Eighteen trials on a minibinder against an Aeromonas glucose-6-phosphate isomerase family protein

The starting design was a 70-residue minibinder, modelled with its first strand lying along an exposed strand of the target, a glucose-6-phosphate isomerase family protein from Aeromonas. All structures here were computed, and calculation rather than experiment decided whether a change strengthened, weakened or maintained binding.

Target: MLPSSGVEGDLNMGVTHLEAGMIGNEFFMTRGHIHARAEQAEYYFGLCGRGLLLLQDMAGVCRLEQVFAGSVHHIPGHVAHRLVNTGETQLSALAVWPAIAGHDYRLMAERGFGLRVVAGKEGEPCVVSSEVSVSIT

Starting design: MLRITIEFYYPYNDESLEIGERIFEEYAELLRQVPGFELEENVYEYYDDDDDDEYGYLVRVYQLILTLIR

In silico complex, binder last:
């Protein structure tokens, strides 16, 4: 957990450049986190490239938003998030968040995201469950 | 207080890291010249084993942090 070093009322900003490619059959992605001050929200802005923003609430419910140049994304408080590069070029996004928010990588490292984005038969992005039951005969 | 972070994420392999190190140094060189800001340059790795196979993978992060000098 990275505690906040900011002042209430201040904003931080950051640019993430996420390289294109695959690790195994999974599209390359950021680590994923929630804010240490969980009620604190964030905005993401797509700059270039194409990808997905994976969002997961505290109940484990996931949703996906497409990221592209000019896209705008509101990440509510209590929502974990992860950026996935599904394109053939680098994906870049600008993030703006409250300076007091901090980052907590431990919770999502232990809990994990309920969805993964993998390559389909023709290389297309496909969304699959990370907790697939294998009670198949 | 203004704090700006720029991060570059690469899979840990020779080709990607050669490109990443060049880009990182080019950005760092330019940013070292910006008056009024302190520049922090960090390079780190983390291990991602979030998929179902037995092997995880290393991710290289090149990080630049600009902080307004007060």
């Amino acid at each position: 957990m990275l505690p906040s070093s900011g002042v209430e009322g201040d904003l931080n900003m950051g640019v993430t450049h996420l390289e294109a490619g695959m690790i195994g059959n999974e599209f390359f992605m950021t680590r994923g986190h929630i804010h240490a001050r969980a009620e604190q929200a964030e905005y993401y802005f797509g700059l270039c490239g194409r990808g997905l923003l994976l969002l997961q609430d505290m109940a484990g419910v996931c949703r996906l938003e497409q990221v592209f140049a000019g896209s705008v994304h509101h990440i509510p408080g209590h929502v974990a998030h992860r950026l996935v590069n599904t394109g053939e070029t680098q994906l870049s996004a600008l993030a703006v968040w409250p300076a007091i928010a901090g980052h907590d990588y431990r919770l999502m490292a232990e809990r994990g995201f309920g969805l993964r984005v993998v390559a389909g038969k023709e290389g297309e992005p496909c969304v699959v469950s990370s907790e697939v039951s294998v009670s198949i005969t | 207080m203004l704090r700006i972070t720029i991060e570059f994420y690469y899979p840990y392999n020779d080709e990607s890291l050669e490109i990443g190190e060049r880009i990182f140094e080019e950005y760092a060189e330019l940013l070292r010249q910006v008056p009024g800001f302190e520049l922090e340059e960090n390079v780190y790795e983390y291990y991602d084993d979030d998929d179902d196979d037995e092997y995880g993978y290393l991710v290289r992060v090149y990080q630049l942090i600009l902080t307004l000098i007060r």

The binder's first strand made backbone hydrogen bonds with target Met13, Val15, His17 and Glu19. Binder Tyr9, Pro11 and Val59 gathered around target Phe28, while an acidic binder loop reached target Arg82 and Arg116. Each trial mutated the best design so far, called the template.

Trial 1. I4Q/E7R altered the first strand, where Ile4 rested against target Met13 and Glu7 paired its backbone with target Val15 and His17. The calculation strongly disfavored the variant, and no reliable binding mode emerged. Lost hydrophobic contact or the reversed charge could have been responsible.

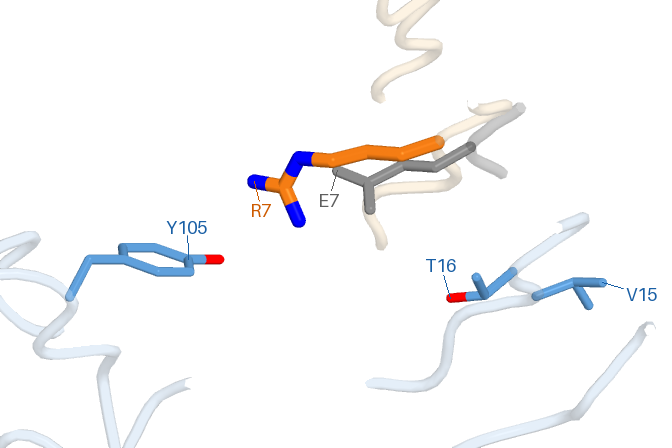
E7R near target Val15, Thr16 and Tyr105, with the variant laid onto the earlier pose (old side chain gray, new orange, target residues blue). Throughout, dashed lines are the polar contacts of just the one model drawn; the text counts only contacts that most of the models share.

Trial 2. F8R/V59F replaced Phe8, which lay against target His17, and Val59, which met target Phe28 from the third strand. It scored far below the template, and the model could not place it with confidence. A charge at position 8 or crowding at 59 may have upset the fit.

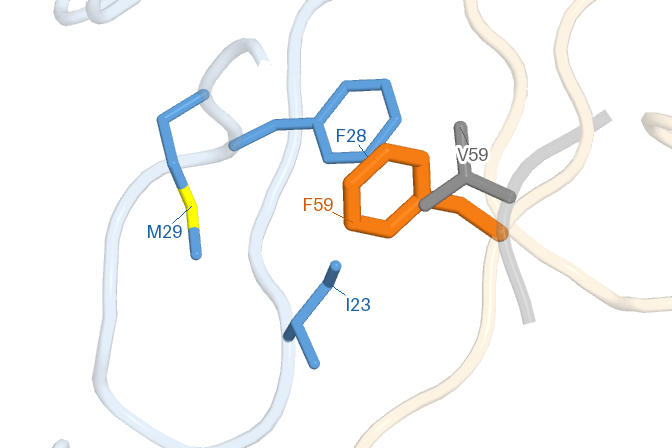
V59F with target Ile23, Phe28 and Met29.

Trial 3. R3K/D51P changed Arg3, hydrogen-bonded to target Ser5 and Met13, and loop residue Asp51, which sat near the like charge of target Glu26. The result was level with the template, which stayed. Lys3 kept those bonds and added one to target Asn12, and Pro51 touched target Gly112. Binder Asp50 now approached Glu26, so the repulsion may simply have moved.

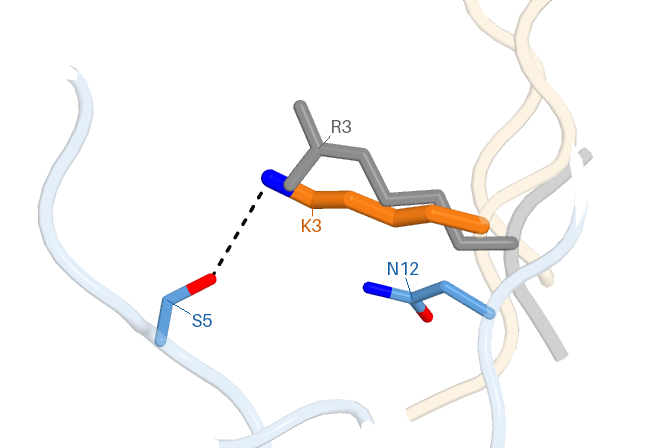
R3K with target Ser5 and Asn12.

Trial 4. D50S/D51Y removed Asp50's salt bridge to target Arg82 along with the Asp51 charge beside target Glu26. The calculation favored this pair, and it became the template. Ser50 hydrogen-bonded to Arg82, while Tyr51 lay against target Ile23, Glu26 and Met29 and bonded to the Met29 backbone. Trading repulsion for aromatic contact probably helped.

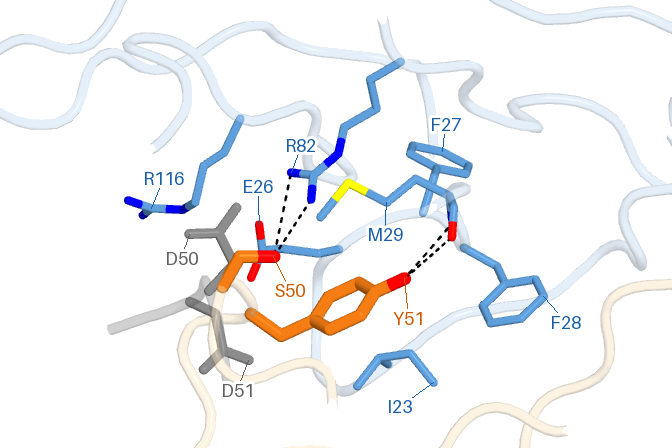
D50S/D51Y among target Ile23, Glu26, Phe28, Met29, Arg82 and Arg116.

Trial 5. Y9H/Y51W exchanged Tyr9, which covered target Thr16, Leu18 and Phe28, and the newly placed Tyr51, lying against target Ile23, Glu26 and Met29. It scored below the template. His9 no longer reached Thr16, and Trp51 retained only Glu26, suggesting that neither ring fitted as well.

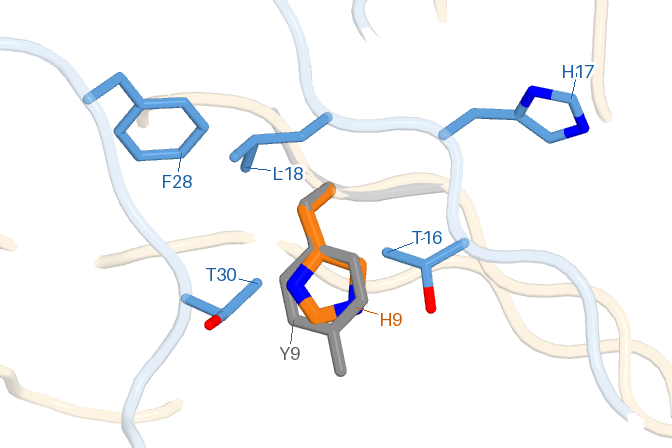
Y9H with target Thr16, His17, Leu18, Phe28 and Thr30.

Trial 6. Y9E/S50N again took the Tyr9 ring off its patch, and replaced Ser50, the partner of target Arg82. The calculation disfavored the combination. Glu9 preserved backbone pairing but lost the side-chain packing, and Asn50 touched Arg82 without a hydrogen bond. A carboxylate probably suited the largely nonpolar patch poorly.

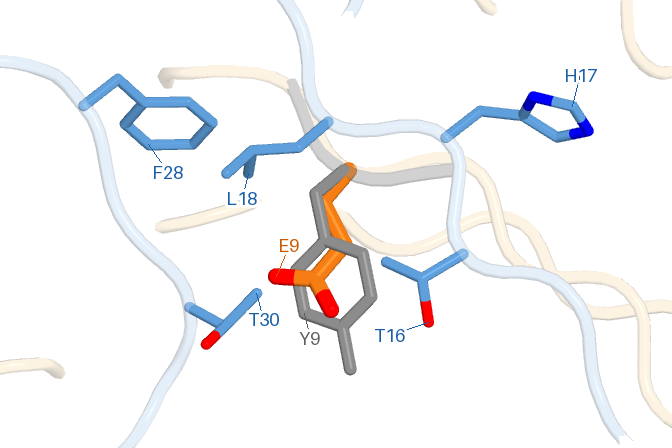
Y9E beside target Thr16, Leu18, Phe28 and Thr30.

Trial 7. Y9F/D48Q removed the hydroxyl from Tyr9, over target Thr16, Leu18 and Phe28, and replaced second-strand Asp48, which only grazed target Arg82. This variant scored above the template and succeeded it. Phe9 also reached target Thr30, Gln48 met target Met29, and binder Asp49 formed a salt bridge with target Arg116. Binder Ser50 lost its Arg82 bond, and Tyr51 its bond to Met29. Closer packing or the rearranged loop could explain the gain.

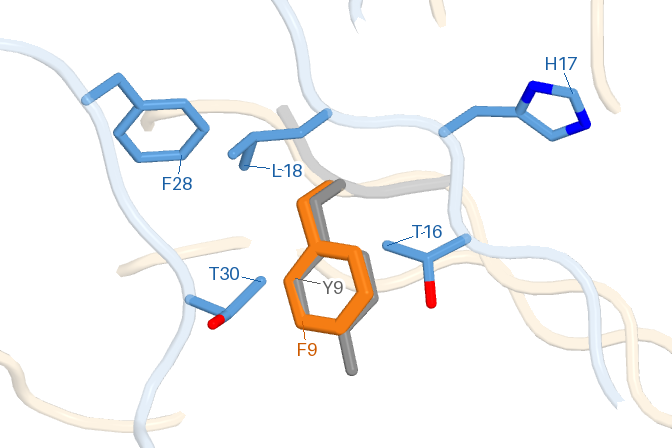
Y9F against target Thr16, Leu18, Phe28 and Thr30.

Trial 8. S16H/D52N changed Ser16, a helix residue without a lasting target contact, and Asp52, which bonded to the backbone of target Asn25 and Glu26. The calculation was indifferent, and the template was retained. His16 reached target Glu19, while Asn52 bonded only to Asn25, so a gain may have offset a loss.

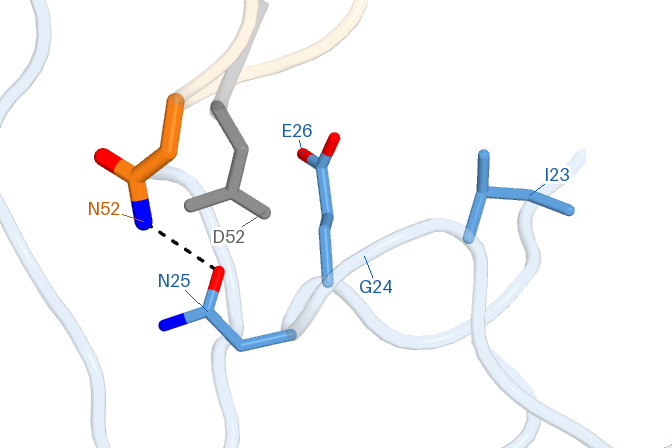
D52N near target Ile23, Gly24, Asn25 and Glu26.

Trial 9. Y51K/V59A replaced Tyr51, by then nestled among target Glu26, Arg116, Val118 and Val128, and shortened Val59 beside target Phe28. The pair scored below the template. Ala59 still touched Phe28, but Lys51 found no stable partner. Losing the ring from that partly hydrophobic site was a likely cost.

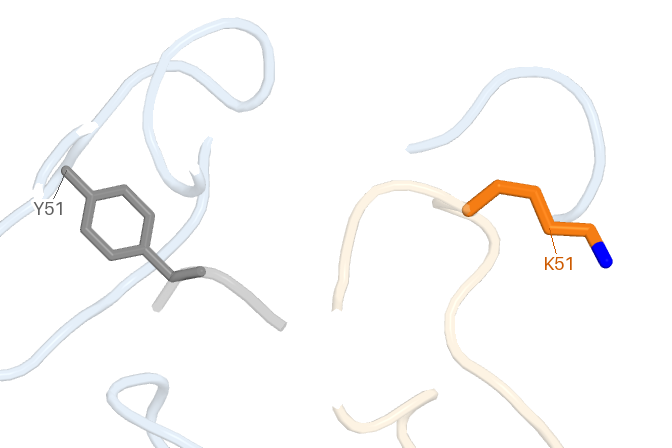
Y51K, with the old binder laid onto the new pose and no target residue close enough to draw.

Trial 10. D49W/S50K changed Asp49, which held target Arg116 by a salt bridge and a backbone hydrogen bond, and Ser50, which merely brushed target Glu26 and Arg116. It was disfavored by the calculation. Lys50 reached target Ile23, but Trp49 made no lasting contact, and neighboring binder residues lost contacts too. Asp49 may have been holding the loop in place.

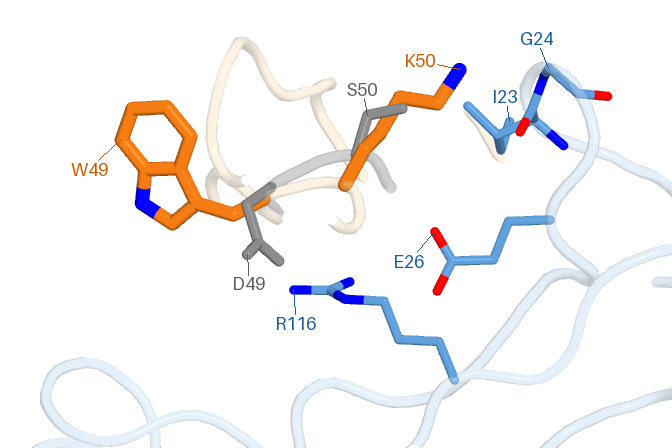
D49W/S50K with target Ile23, Gly24, Glu26 and Arg116.

Trial 11. R3Q/I4L revisited Arg3 and Ile4, which met target Met13 through backbone pairing and side-chain contact, respectively. The variant scored about even with the template and was not carried forward. Leu4 kept its contact while Gln3 lost the pairing, suggesting that pairing at this end of the strand mattered little.

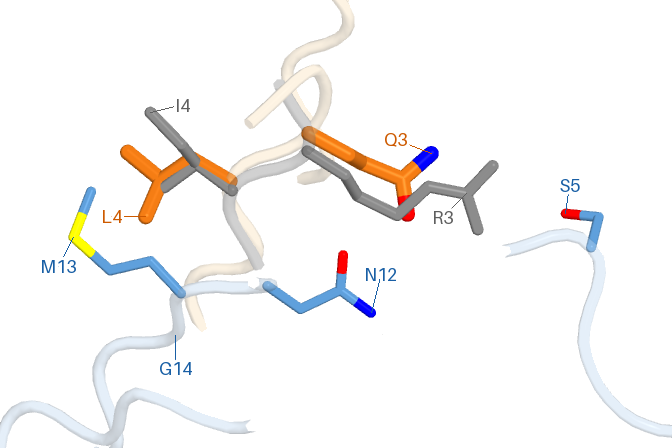
R3Q/I4L beside target Ser5, Asn12, Met13 and Gly14.

Trial 12. F8I/I23Q replaced Phe8, against target His17, and the binder's own Ile23, a helix residue with no persistent target contact. Favored by the calculation, it became the template. Ile8 still touched His17, Gln23 hydrogen-bonded to target Gln90, and binder Tyr27 now packed against and bonded to His17. The smaller residue at 8 may have let the helix join the interface.

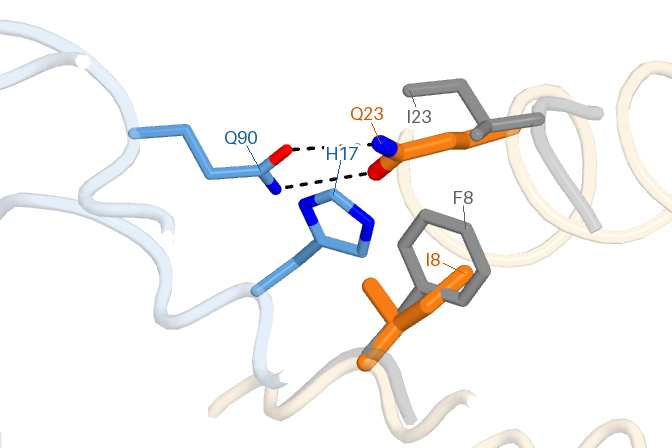
F8I/I23Q with target His17 and Gln90.

Trial 13. Q23L/D49P changed Gln23, bonded to target Gln90, and Asp49, paired with target Arg116. It scored far below the template. Leu23 hardly reached Gln90, Pro49 lost Arg116, and binder Tyr10 also lost its bond to Gln90. Weakening separate polar anchors at once probably explained the size of the drop.

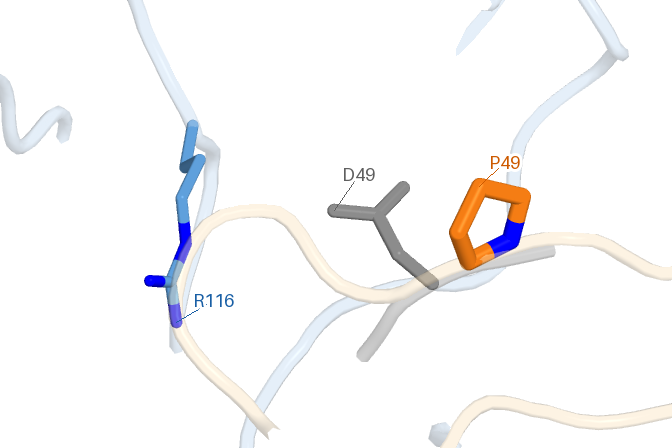
D49P with target Arg116.

Trial 14. Q23P/Y57W replaced the same Gln90 partner and third-strand Tyr57, which leaned on target Ile23 and Phe28. The calculation heavily disfavored it and gave no dependable placement. Proline may have disrupted the helix, or tryptophan may have been too bulky.

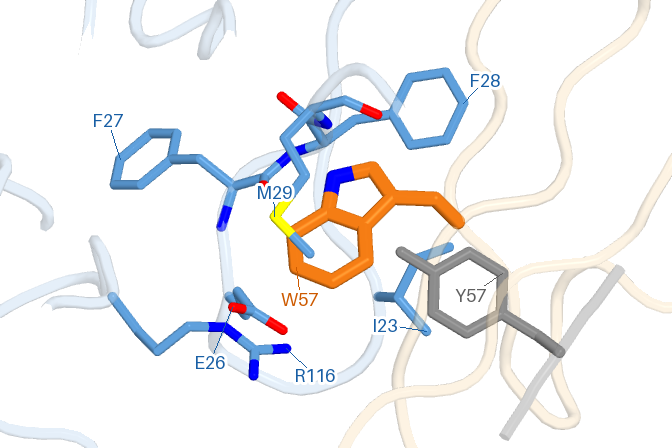
Y57W near target Ile23, Glu26, Phe28 and Met29, with the variant laid onto the earlier pose.

Trial 15. T5S/D49L altered Thr5, backbone-paired with target Met13 and Val15, and Asp49, the counter-charge to target Arg116. The variant scored below the template. Ser5 kept the pairing, and Leu49 kept the backbone bond to Arg116 without the salt bridge. This again suggested that the charge mattered, although serine's weaker preference for strands could have contributed.

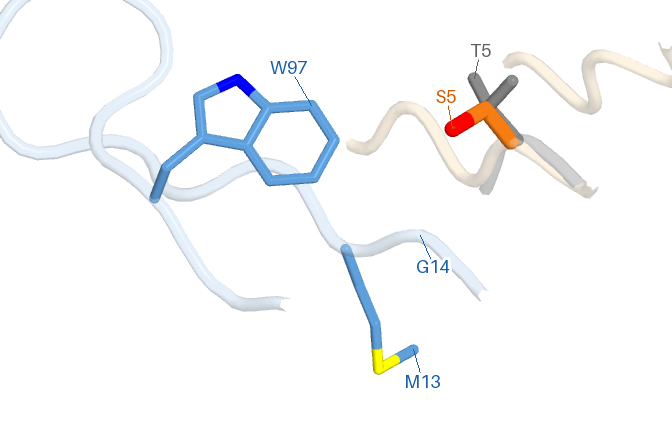
T5S near target Met13, Gly14 and Trp97.

Trial 16. I4E/P11Q replaced Ile4, by now only skimming target Met13, and Pro11, which sat against target Ile23 and Phe28. It scored far below the template. The binder shifted: Glu4 reached target Val15 and His17, Gln11 scarcely met Ile23, and binder Thr5 and Glu7 lost backbone bonds. The strand appeared to have slipped out of register.

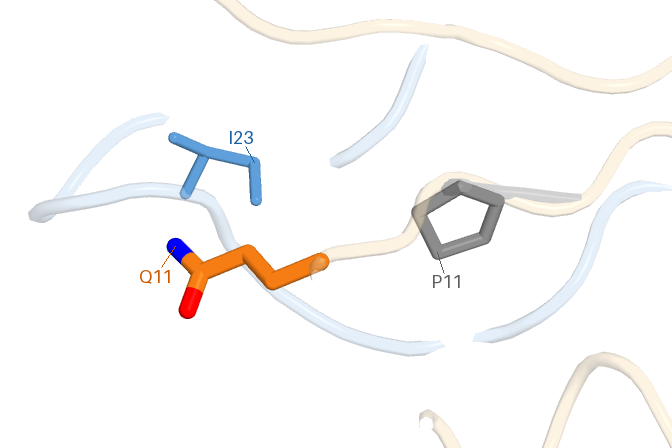
P11Q with target Ile23, the old binder laid onto the new pose.

Trial 17. Y46I/Y57M exchanged second-strand Tyr46, which lay against target Arg31 and bonded to its backbone, and Tyr57, against target Ile23 and Phe28. The calculation strongly disfavored the pair. Ile46 touched Arg31 without the bond, Met57 lost Phe28, and binder Asp49 lost its salt bridge. The tyrosines may have supported contacts beyond their own.

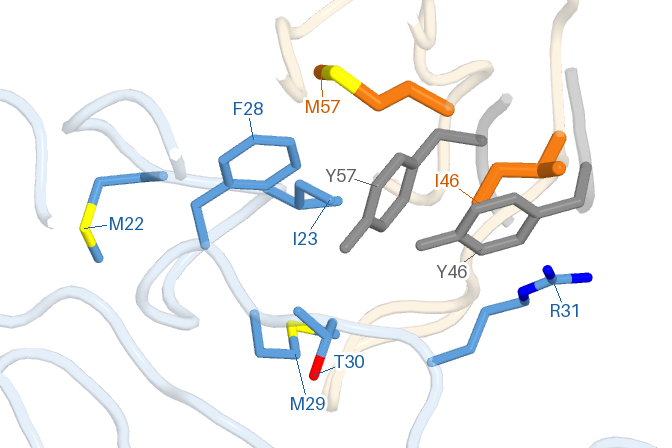
Y46I/Y57M with target Ile23, Phe28, Met29, Thr30 and Arg31.

Trial 18. E7L/Y51F changed Glu7, paired with target Val15 and His17, and removed the hydroxyl of Tyr51, among target Glu26, Arg116, Val118 and Val128. It scored below the template. Both positions kept their contacts, which left the decline unexplained.

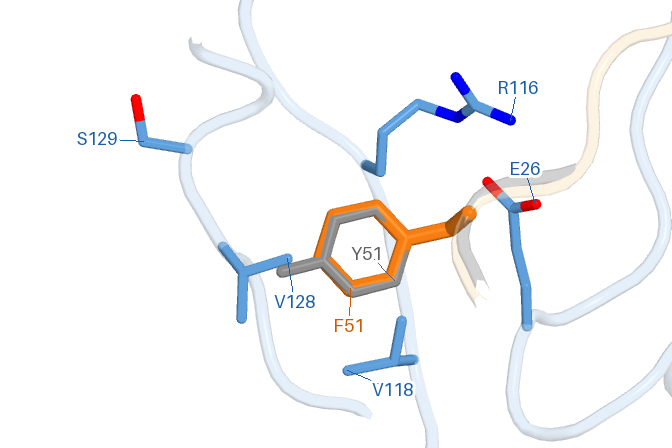
Y51F among target Glu26, Arg116, Val118, Val128 and Ser129.

The best design came from trial 12 and carried F8I/Y9F/I23Q/D48Q/D50S/D51Y. It scored far above the start, with a confidently predicted interface.

Final design: MLRITIEIFYPYNDESLEIGERQFEEYAELLRQVPGFELEENVYEYYQDSYDDEYGYLVRVYQLILTLIR

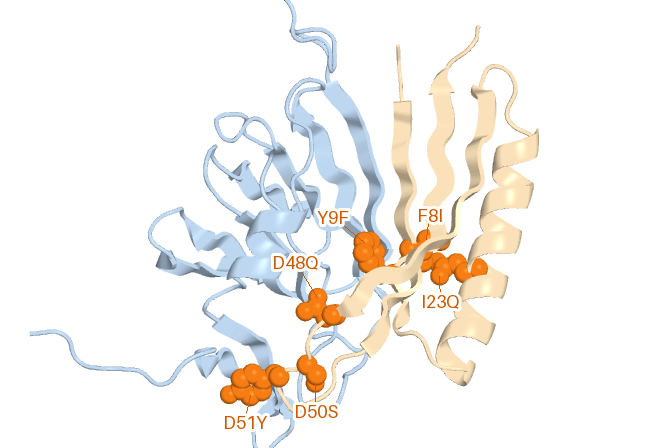
The final complex, with the target pale blue, the binder pale orange and side chains changed from the start as orange spheres.

Because mutations came in pairs, individual preferences remained inferences. The predictions favored a binder strand paired in register with target Met13 through Glu19, retaining Thr5 and Glu7. They favored phenylalanine at binder position 9 over target Thr16, Leu18, Phe28 and Thr30, with Pro11, Tyr57 and Val59 completing the packing around Phe28. Binder Ile8 and Tyr27 suited target His17, and binder Tyr10 and Gln23 supplied hydrogen bonds to target Gln90.

Further along the binder, the predictions favored Tyr46 at target Arg31, Gln48 at target Met29, an acidic residue at 49 for target Arg116, and tyrosine at 51 against target Glu26, Val118 and Val128. They argued against polar replacements at binder positions 4, 9 and 11, extra bulk at 57 or 59, proline at 23, an acid at 51 beside target Glu26, and giving up the charge at 49.